# Recognition of a NifU-family protein by a helical minibinder

The target was the SUF system FeS assembly protein, NifU family, from Verrucomicrobiota.

Target sequence: MSDPLHELYQDIILDHNKRPRHYGRLEGHSLHAEGYNPLCGDKIQVYVKLNQGTLEAVQFEAAACAICKASASMMTEALNGQGLESAEAIAQRVEALLTTDLEVDFEVEGSIAALAGVRKFPARIKCATLPWRTYQAALQGDSRVEAD

Starting binder: RRRRRREYRRYRRRFIRLIIEFYREGRRKGFDFRELREFILFLVRFYLRGGRFDSSEAREILREVFEELEKEMDEEEQKEFKKVQEDVFKLIDQ

Modelled complex:
């Protein structure tokens, strides 16, 4: 990965930490889960409001490392307004991006592309996937999930 | 607007390097103007949204970097690249 691209990815992660998207508890939320990573102590709350199969609102709160918080911010940015099938496809592609050698496509990934640099550090992969697994837990009616 | 000149020059330099290096990497791998277009559009949106540049500054920087890239392209590539440039300037003008 080139030095300027690495620097861009760090800037995007920093931006999502300084200006998290859809941050905060969701009033009148329909679904909620807590995600916890016991290795680093990351804790995240994900709130989901559904309206007839559409993600009307996805929000989060976090006491977590920069990677986890940025990943959660990118998640809410990508998922808000999506139908459940589209949201599942996005989540599956992000999992593949983080756990395989999937080629980054900026048209598809957008800001999520910045997480590609994480995949060479296994412990940081768990930080990046935790928000997405917490979202999935909320949809499944599970109140908690642990990274592992 | 109270932007420091040193900060602007740093952002400008990084922005230009990102585009040039992305182009050269793409050329090495079998060039795809669609990929270049999407990268530049993403980068412009990110830098404008973040307030690193205003629209006037972005236009000036992009004209400069596009002229430099054209020097590395043949005539056919330059024609295709003009379409990319048009899309980028449309984004800025929104």
């Amino acid at each position: 990965m080139s030095d300027p691209l690495h620097e861009l990815y760090q800037d995007i992660i920093l931006d999502h930490n300084k200006r998290p998207r859809h941050y905060g508890r969701l009033e009148g939320h329909s679904l909620h889960a807590e995600g916890y990573n016991p290795l680093c102590g990351d804790k995240i709350q994900v709130y989901v409001k559904l309206n007839q199969g559409t993600l009307e609102a996805v929000q989060f709160e976090a006491a977590a490392c920069a990677i986890c918080k940025a990943s959660a911010s990118m998640m809410t940015e990508a998922l808000n307004g999506q139908g459940l099938e589209s949201a599942e496809a996005i989540a599956q592609r992000v999992e593949a991006l983080l756990t395989t050698d999937l080629e980054v496509d900026f048209e598809v990934e957008g800001s999520i592309a910045a997480l590609a640099g994480v995949r060479k550090f296994p412990a940081r992969i768990k930080c990046a996937t935790l928000p997405w697994r917490t979202y999935q837990a909320a949809l499944q009616g599970d109140s908690r999930v642990e990274a592992d | 607007r109270r932007r420091r000149r040193r900060e602007y020059r740093r952002y400008r330099r990084r922005f230009i390097r990102l585009i040039i290096e992305f182009y050269r990497e793409g050329r090495r791998k079998g060039f795809d103007f669609r990929e270049l277009r999407e990268f530049i559009l993403f980068l412009v949106r990110f830098y404008l949204r973040g307030g690193r540049f205003d629209s006037s500054e972005a236009r000036e920087i992009l004209r400069e970097v596009f002229e430099e890239l054209e020097k590395e392209m043949d005539e056919e590539e330059q024609k295709e690249f003009k379409k990319v440039q048009e899309d980028v300037f449309k984004l800025i003008d929104q």

Nothing was tested in the laboratory: all structures and effects on binding were computed predictions.

## The second helix and its neighbours

The first variant, E21Q+F42M+Y47W, was expected to hurt binding. In the starting binder, Glu21 lay against target Pro4, Tyr47 grazed target Leu8, and Phe42 covered target Ile12, Phe106, Gly110 and Ser111. The variant could not be placed reliably on the target. Exchanging a well-connected ring for flexible methionine may have contributed, but the three mutations were not separated.

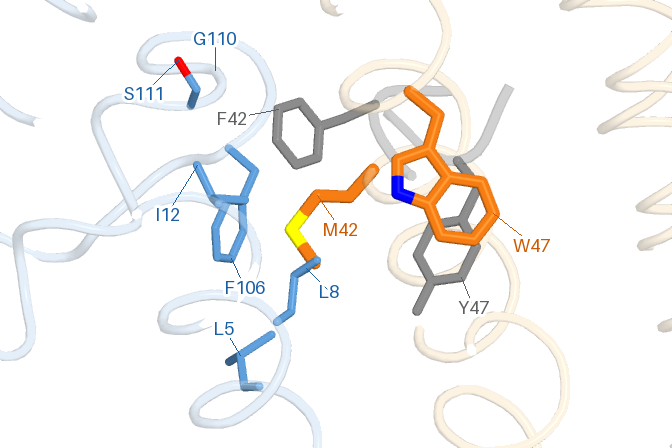
F42M and Y47W near target Leu8, Ile12 and Phe106, with old side chains in gray, new ones in orange and target residues in blue. Throughout, dashed lines are the polar contacts of just the one model drawn; the text follows the consensus of the predictions, so the two can differ.

E38N+F46H+R52M was expected to help greatly. Binder Glu38 had sat beside target Glu107, acid against acid, whereas neutral Asn38 only brushed target Phe106. Binder His46 kept the old phenylalanine's contacts with target Leu8, Ile12 and Asp15, though not Asp11. In a binder loop, Arg52 had skimmed target Asp11, and Met52 found no lasting partner.

Relief of charge repulsion and a more polar ring beside an aspartate were both plausible benefits. However, the whole binder also shifted, and its Arg34 lost a salt bridge to target Glu107, so no single cause could be assigned. This variant became the best design so far, and all three mutations were carried forward.

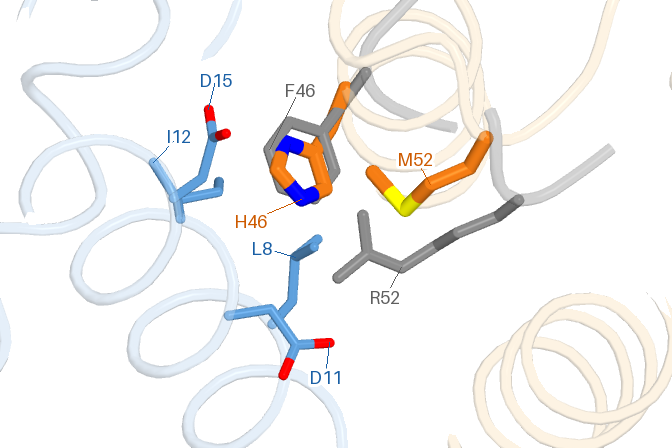
F46H and R52M with target Leu8, Asp11, Ile12 and Asp15.

## Around the target's N-terminal helix

L18A+F39L+L43M was expected to hurt badly. In the best design so far, binder Leu18 rested on target Pro4 and Glu7, Phe39 on target Pro4, Leu5 and Leu8, and Leu43 on target Leu8. With two of these side chains shortened and the third made more flexible, no dependable binding arrangement emerged. Together, the mutations probably thinned the nonpolar cover over this helix.

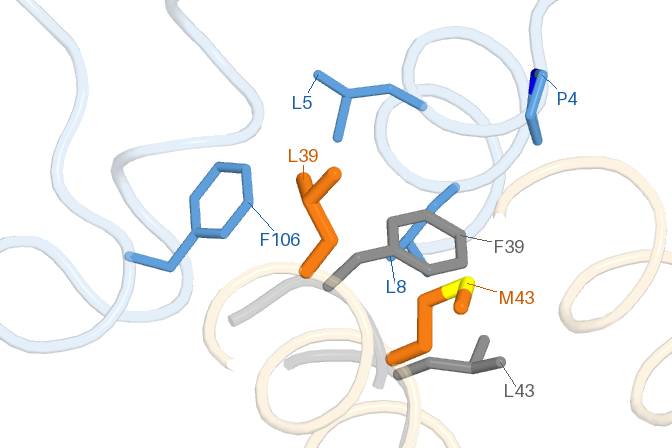
F39L and L43M, overlaid on the earlier design's pose, with target Pro4, Leu5, Leu8 and Phe106.

A large loss was also expected from R17I+F22L+L41F. Binder Arg17 had formed a salt bridge with target Glu7, Phe22 had leaned on target Pro4, and Leu41 had just reached target Glu107. The variant's position was too uncertain for new contacts to be read. Isoleucine could not have kept the salt bridge, although either of the other mutations may have mattered as much.

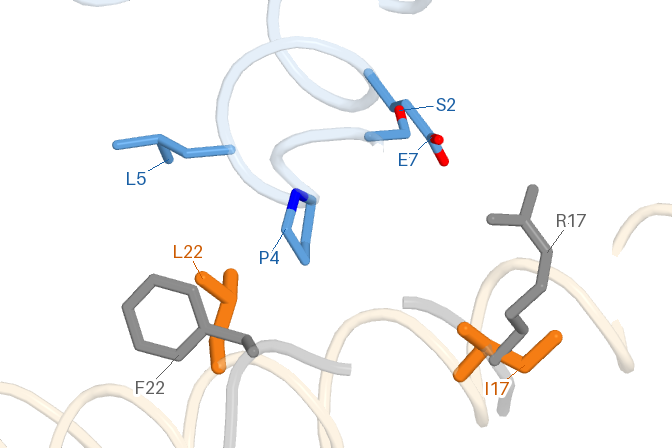
F22L and R17I beside target Ser2, Pro4, Leu5 and Glu7.

On its own, F39Y was expected to hurt severely. Binder Phe39 had faced the nonpolar side chains of target Pro4, Leu5 and Leu8, and with tyrosine there the model found no convincing complex. The only addition was a hydroxyl group, which suggested that the site lacked either room for it or a hydrogen-bonding partner to repay the loss of water.

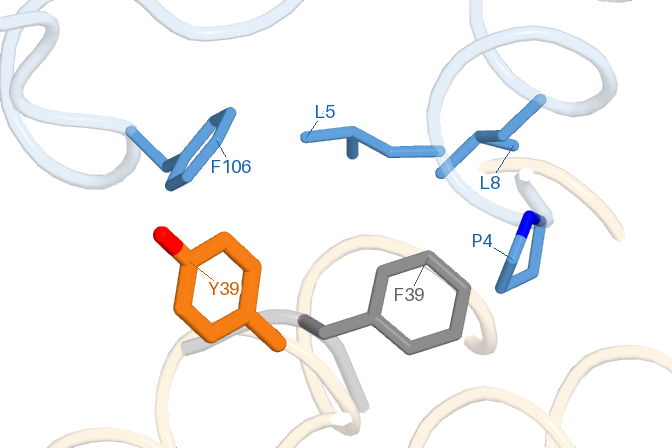
F39Y with target Pro4, Leu5, Leu8 and Phe106.

R14W+L18W was expected to hurt considerably. Binder Arg14 had made salt bridges with target Glu7 and Asp11, while Trp14 scarcely reached Asp11. Binder Trp18 replaced leucine's contacts at target Pro4 and Glu7 with packing against Pro4 and Leu8 and a hydrogen bond to the Pro4 backbone. The binder moved, and its Arg37 lost a salt bridge to target Glu107. The new contacts apparently did not compensate for the lost charge pairs and altered fit.

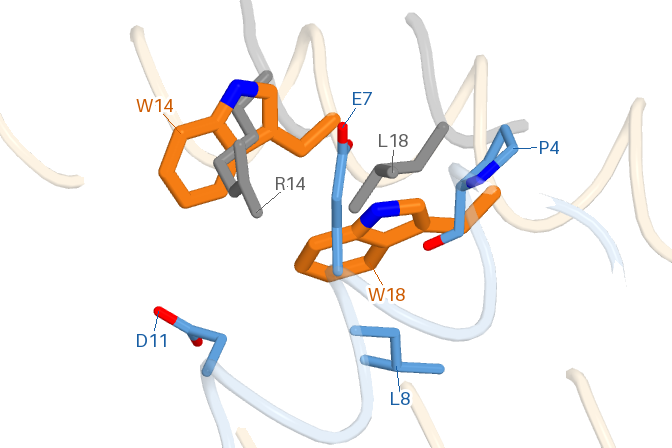
L18W and R14W with target Pro4, Glu7, Leu8 and Asp11.

For L43Y, the expected harm was again large. Binder Leu43 had nestled against target Leu8, and the tyrosine variant had no well-defined placement. A long, rigid ring with a polar tip probably fitted poorly where two compact aliphatic side chains had met.

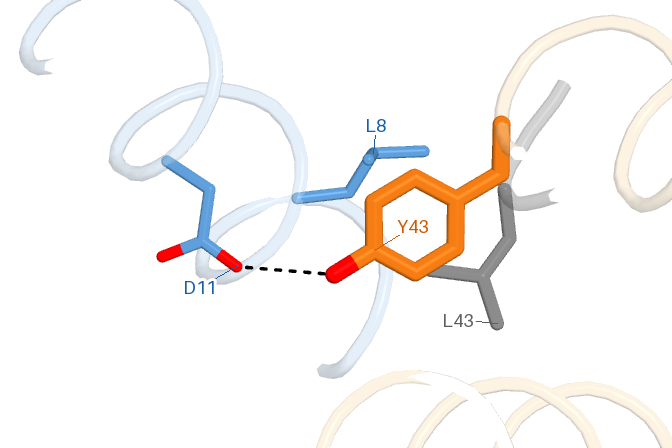
L43Y beside target Leu8 and Asp11.

## The periphery of the first helix

Y8F was expected to hurt a great deal. Binder Tyr8 had no persistent contact with the target, yet removing its hydroxyl left the arrangement of the complex uncertain. The interface contacts did not explain this result.

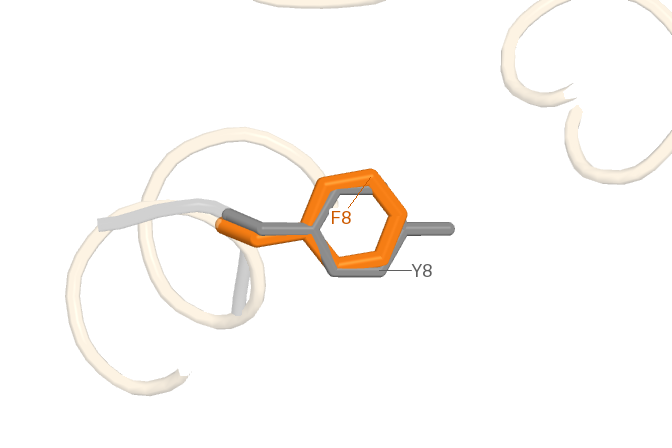
Y8F overlaid on the earlier design's pose, with no target residue near enough to be drawn.

## The surface around target Leu8

The variant R14Y+L18F+L43S was expected to hurt substantially. It removed the charge that paired binder Arg14 with target Glu7 and Asp11, put a ring where Leu18 had met target Pro4 and Glu7, and left a small polar serine in place of the leucine facing target Leu8. No trustworthy complex was obtained. Lost charge pairing and lost nonpolar contact were both possible causes.

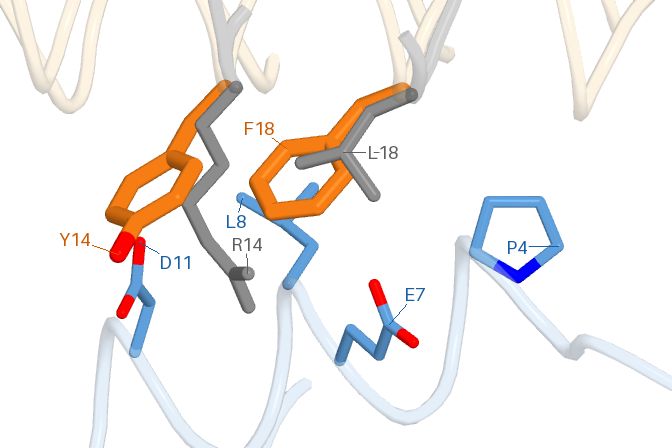
L18F and R14Y near target Pro4, Glu7, Leu8 and Asp11.

F42L, by itself, was expected to help. Binder Phe42 had touched target Leu8, Tyr9, Ile12, Phe106, Gly110 and Ala113. Leucine gave up Gly110 and Ala113 but kept the large hydrophobic partners. A smaller, branched side chain may have settled among them more comfortably, so that fit counted for more than reach. The mutation was retained in the new best design so far.

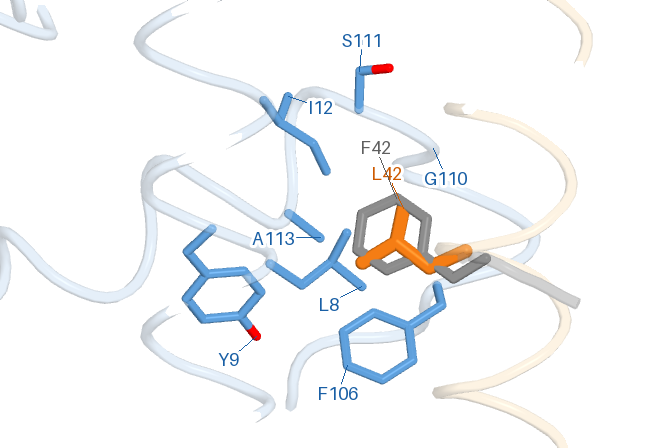
F42L among target Leu8, Tyr9, Ile12, Phe106, Gly110 and Ala113.

At the next position, L43F was expected to hurt sharply. Binder Phe43 met target Leu8 just as leucine had, but elsewhere binder Arg34 lost a salt bridge with target Glu103. The local contact offered little explanation. Since both phenylalanine and tyrosine fared poorly here, ring bulk seemed a likelier problem than polarity alone.

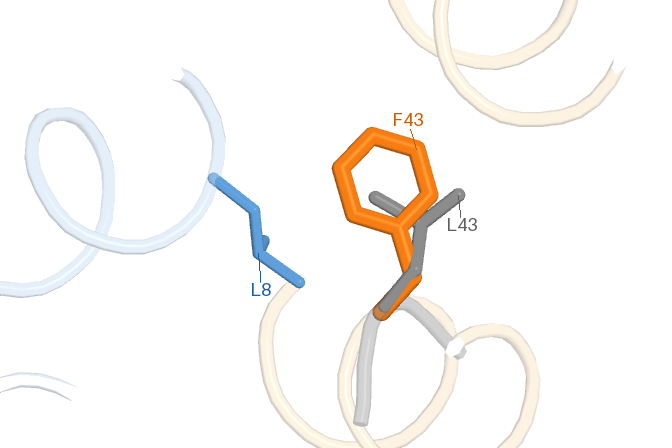
L43F next to target Leu8.

## The edge at target Phe106 and Glu107

The single mutation R37N was expected to hurt markedly. Binder Arg37 had paired with target Glu107, and the asparagine variant could not be positioned with any assurance. Being short and neutral, asparagine could not reproduce that salt bridge, which may have anchored this edge of the interface.

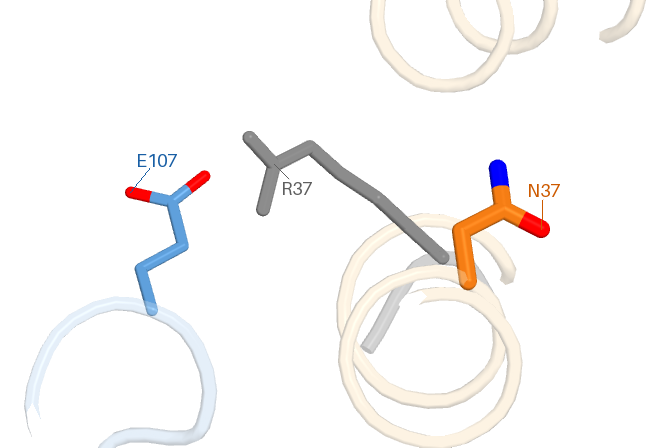
R37N overlaid on the earlier design's pose, with target Glu107.

R45H+L91Y was expected to help. Binder Arg45 had only glanced off target Phe106, Glu107 and Gly110, whereas His45 lay against Phe106 and formed a hydrogen bond with target Ser111. In the binder's fourth helix, Leu91 had made no regular contact, but Tyr91 also reached target Phe106. Binder Leu41 joined this cluster, and Asn38 gained hydrogen bonds to the backbone of target Val104 and Phe106.

Enclosing the target's aromatic ring while satisfying nearby polar groups probably accounted for the gain, though neither mutation was tried alone. Both were kept, giving a new best design so far.

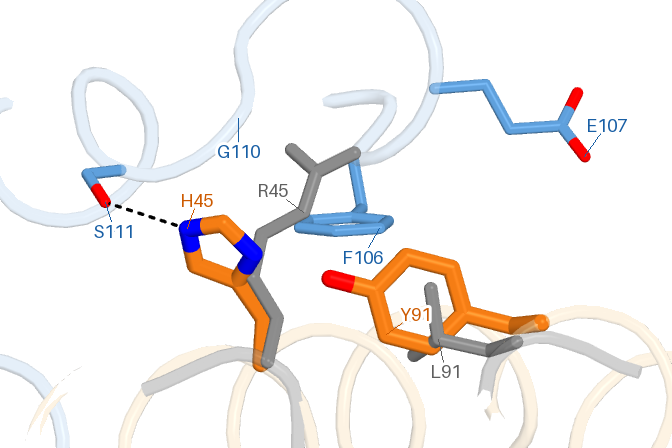
R45H and L91Y with target Phe106, Glu107, Gly110 and Ser111.

## The patch between target Ile12 and Phe106

L42R was expected to hurt heavily. Of the partners of binder Leu42, arginine kept only target Phe106, abandoning Leu8, Tyr9 and Ile12. Binder His46 picked up target Leu8, but the Arg34 salt bridge to target Glu103 and the Asn38 hydrogen bond to target Val104 disappeared. A charged group was presumably costly to bury in so hydrophobic a patch.

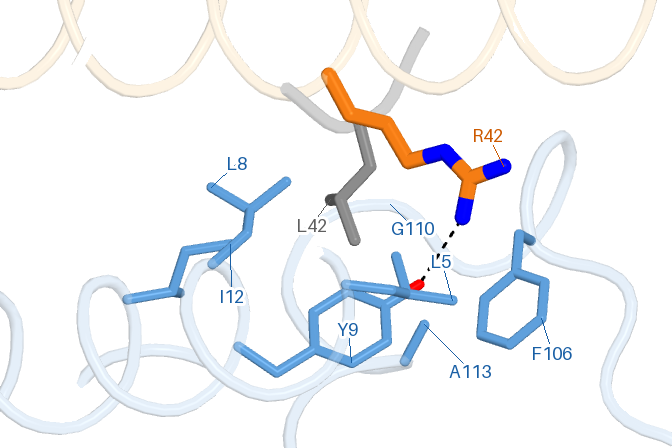
L42R with target Leu8, Tyr9, Ile12 and Phe106.

E21R+R28K+L42K was expected to hurt greatly. Binder Arg21 turned an unfavorable approach to target Glu7 into a salt bridge, while still touching target Ser2 and Pro4. Binder Lys28 lost arginine's faint contact with target Met1, and Lys42 met target Leu5 and Phe106 but left Leu8, Tyr9 and Ile12. The salt bridges from binder Arg17 to target Glu7 and from Arg34 to target Glu103 also vanished. By analogy with L42R, the charge at position 42 was a likely cause, and any benefit of E21R remained unresolved.

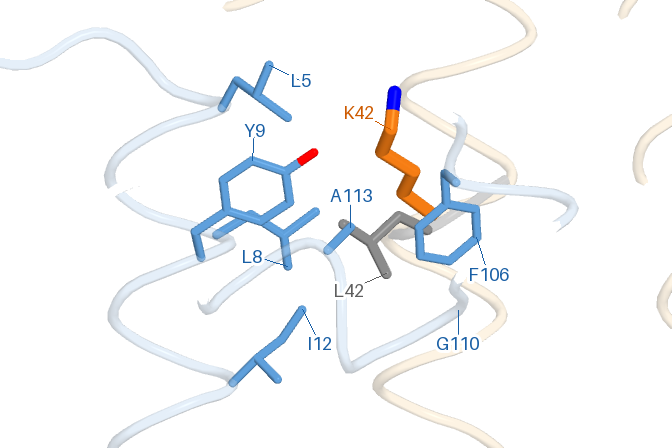
L42K with target Leu5, Leu8, Tyr9, Ile12 and Phe106.

## The whole interface

The best design overall carried E38N+F42L+R45H+F46H+R52M+L91Y. Its interface was modelled with confidence, and it was expected to bind far better than the starting binder.

Final binder: RRRRRREYRRYRRRFIRLIIEFYREGRRKGFDFRELRNFILLLVHHYLRGGMFDSSEAREILREVFEELEKEMDEEEQKEFKKVQEDVFKYIDQ

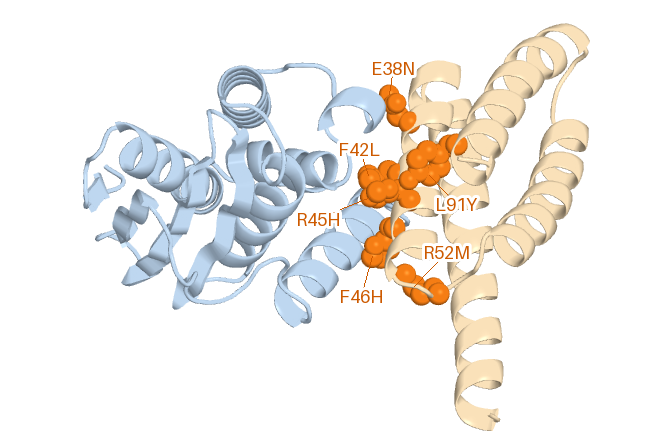
The final complex, with the target in pale blue, the binder in pale orange and side chains that differ from the start as orange spheres.

The predictions favored a closely fitted nonpolar center, with binder Leu18, Phe22, Phe39, Leu42 and Leu43 covering target Pro4, Leu5, Leu8, Tyr9 and Ile12. Target Phe106 was surrounded by binder Leu41, Leu42, His45 and Tyr91. Small polar side chains suited the margins, with binder Asn38 bonding to the target backbone, His45 to target Ser111, and His46 lying beside target Asp11, Ile12 and Asp15.

Around this center, the favored design paired arginines with the target's acids: binder Arg14 with Glu7 and Asp11, Arg17 with Glu7, Arg34 with Glu103, Arg37 with Glu107, and Arg49 with Glu77. Of these, only Arg37 was changed in isolation. The predictions argued against a hydroxyl on the binder's ring at position 39, positive charge at 42, aromatic bulk at 43, and the removal of either the charge at 37 or the hydroxyl at 8. Less certainly, they disfavored a binder acid facing target Glu107.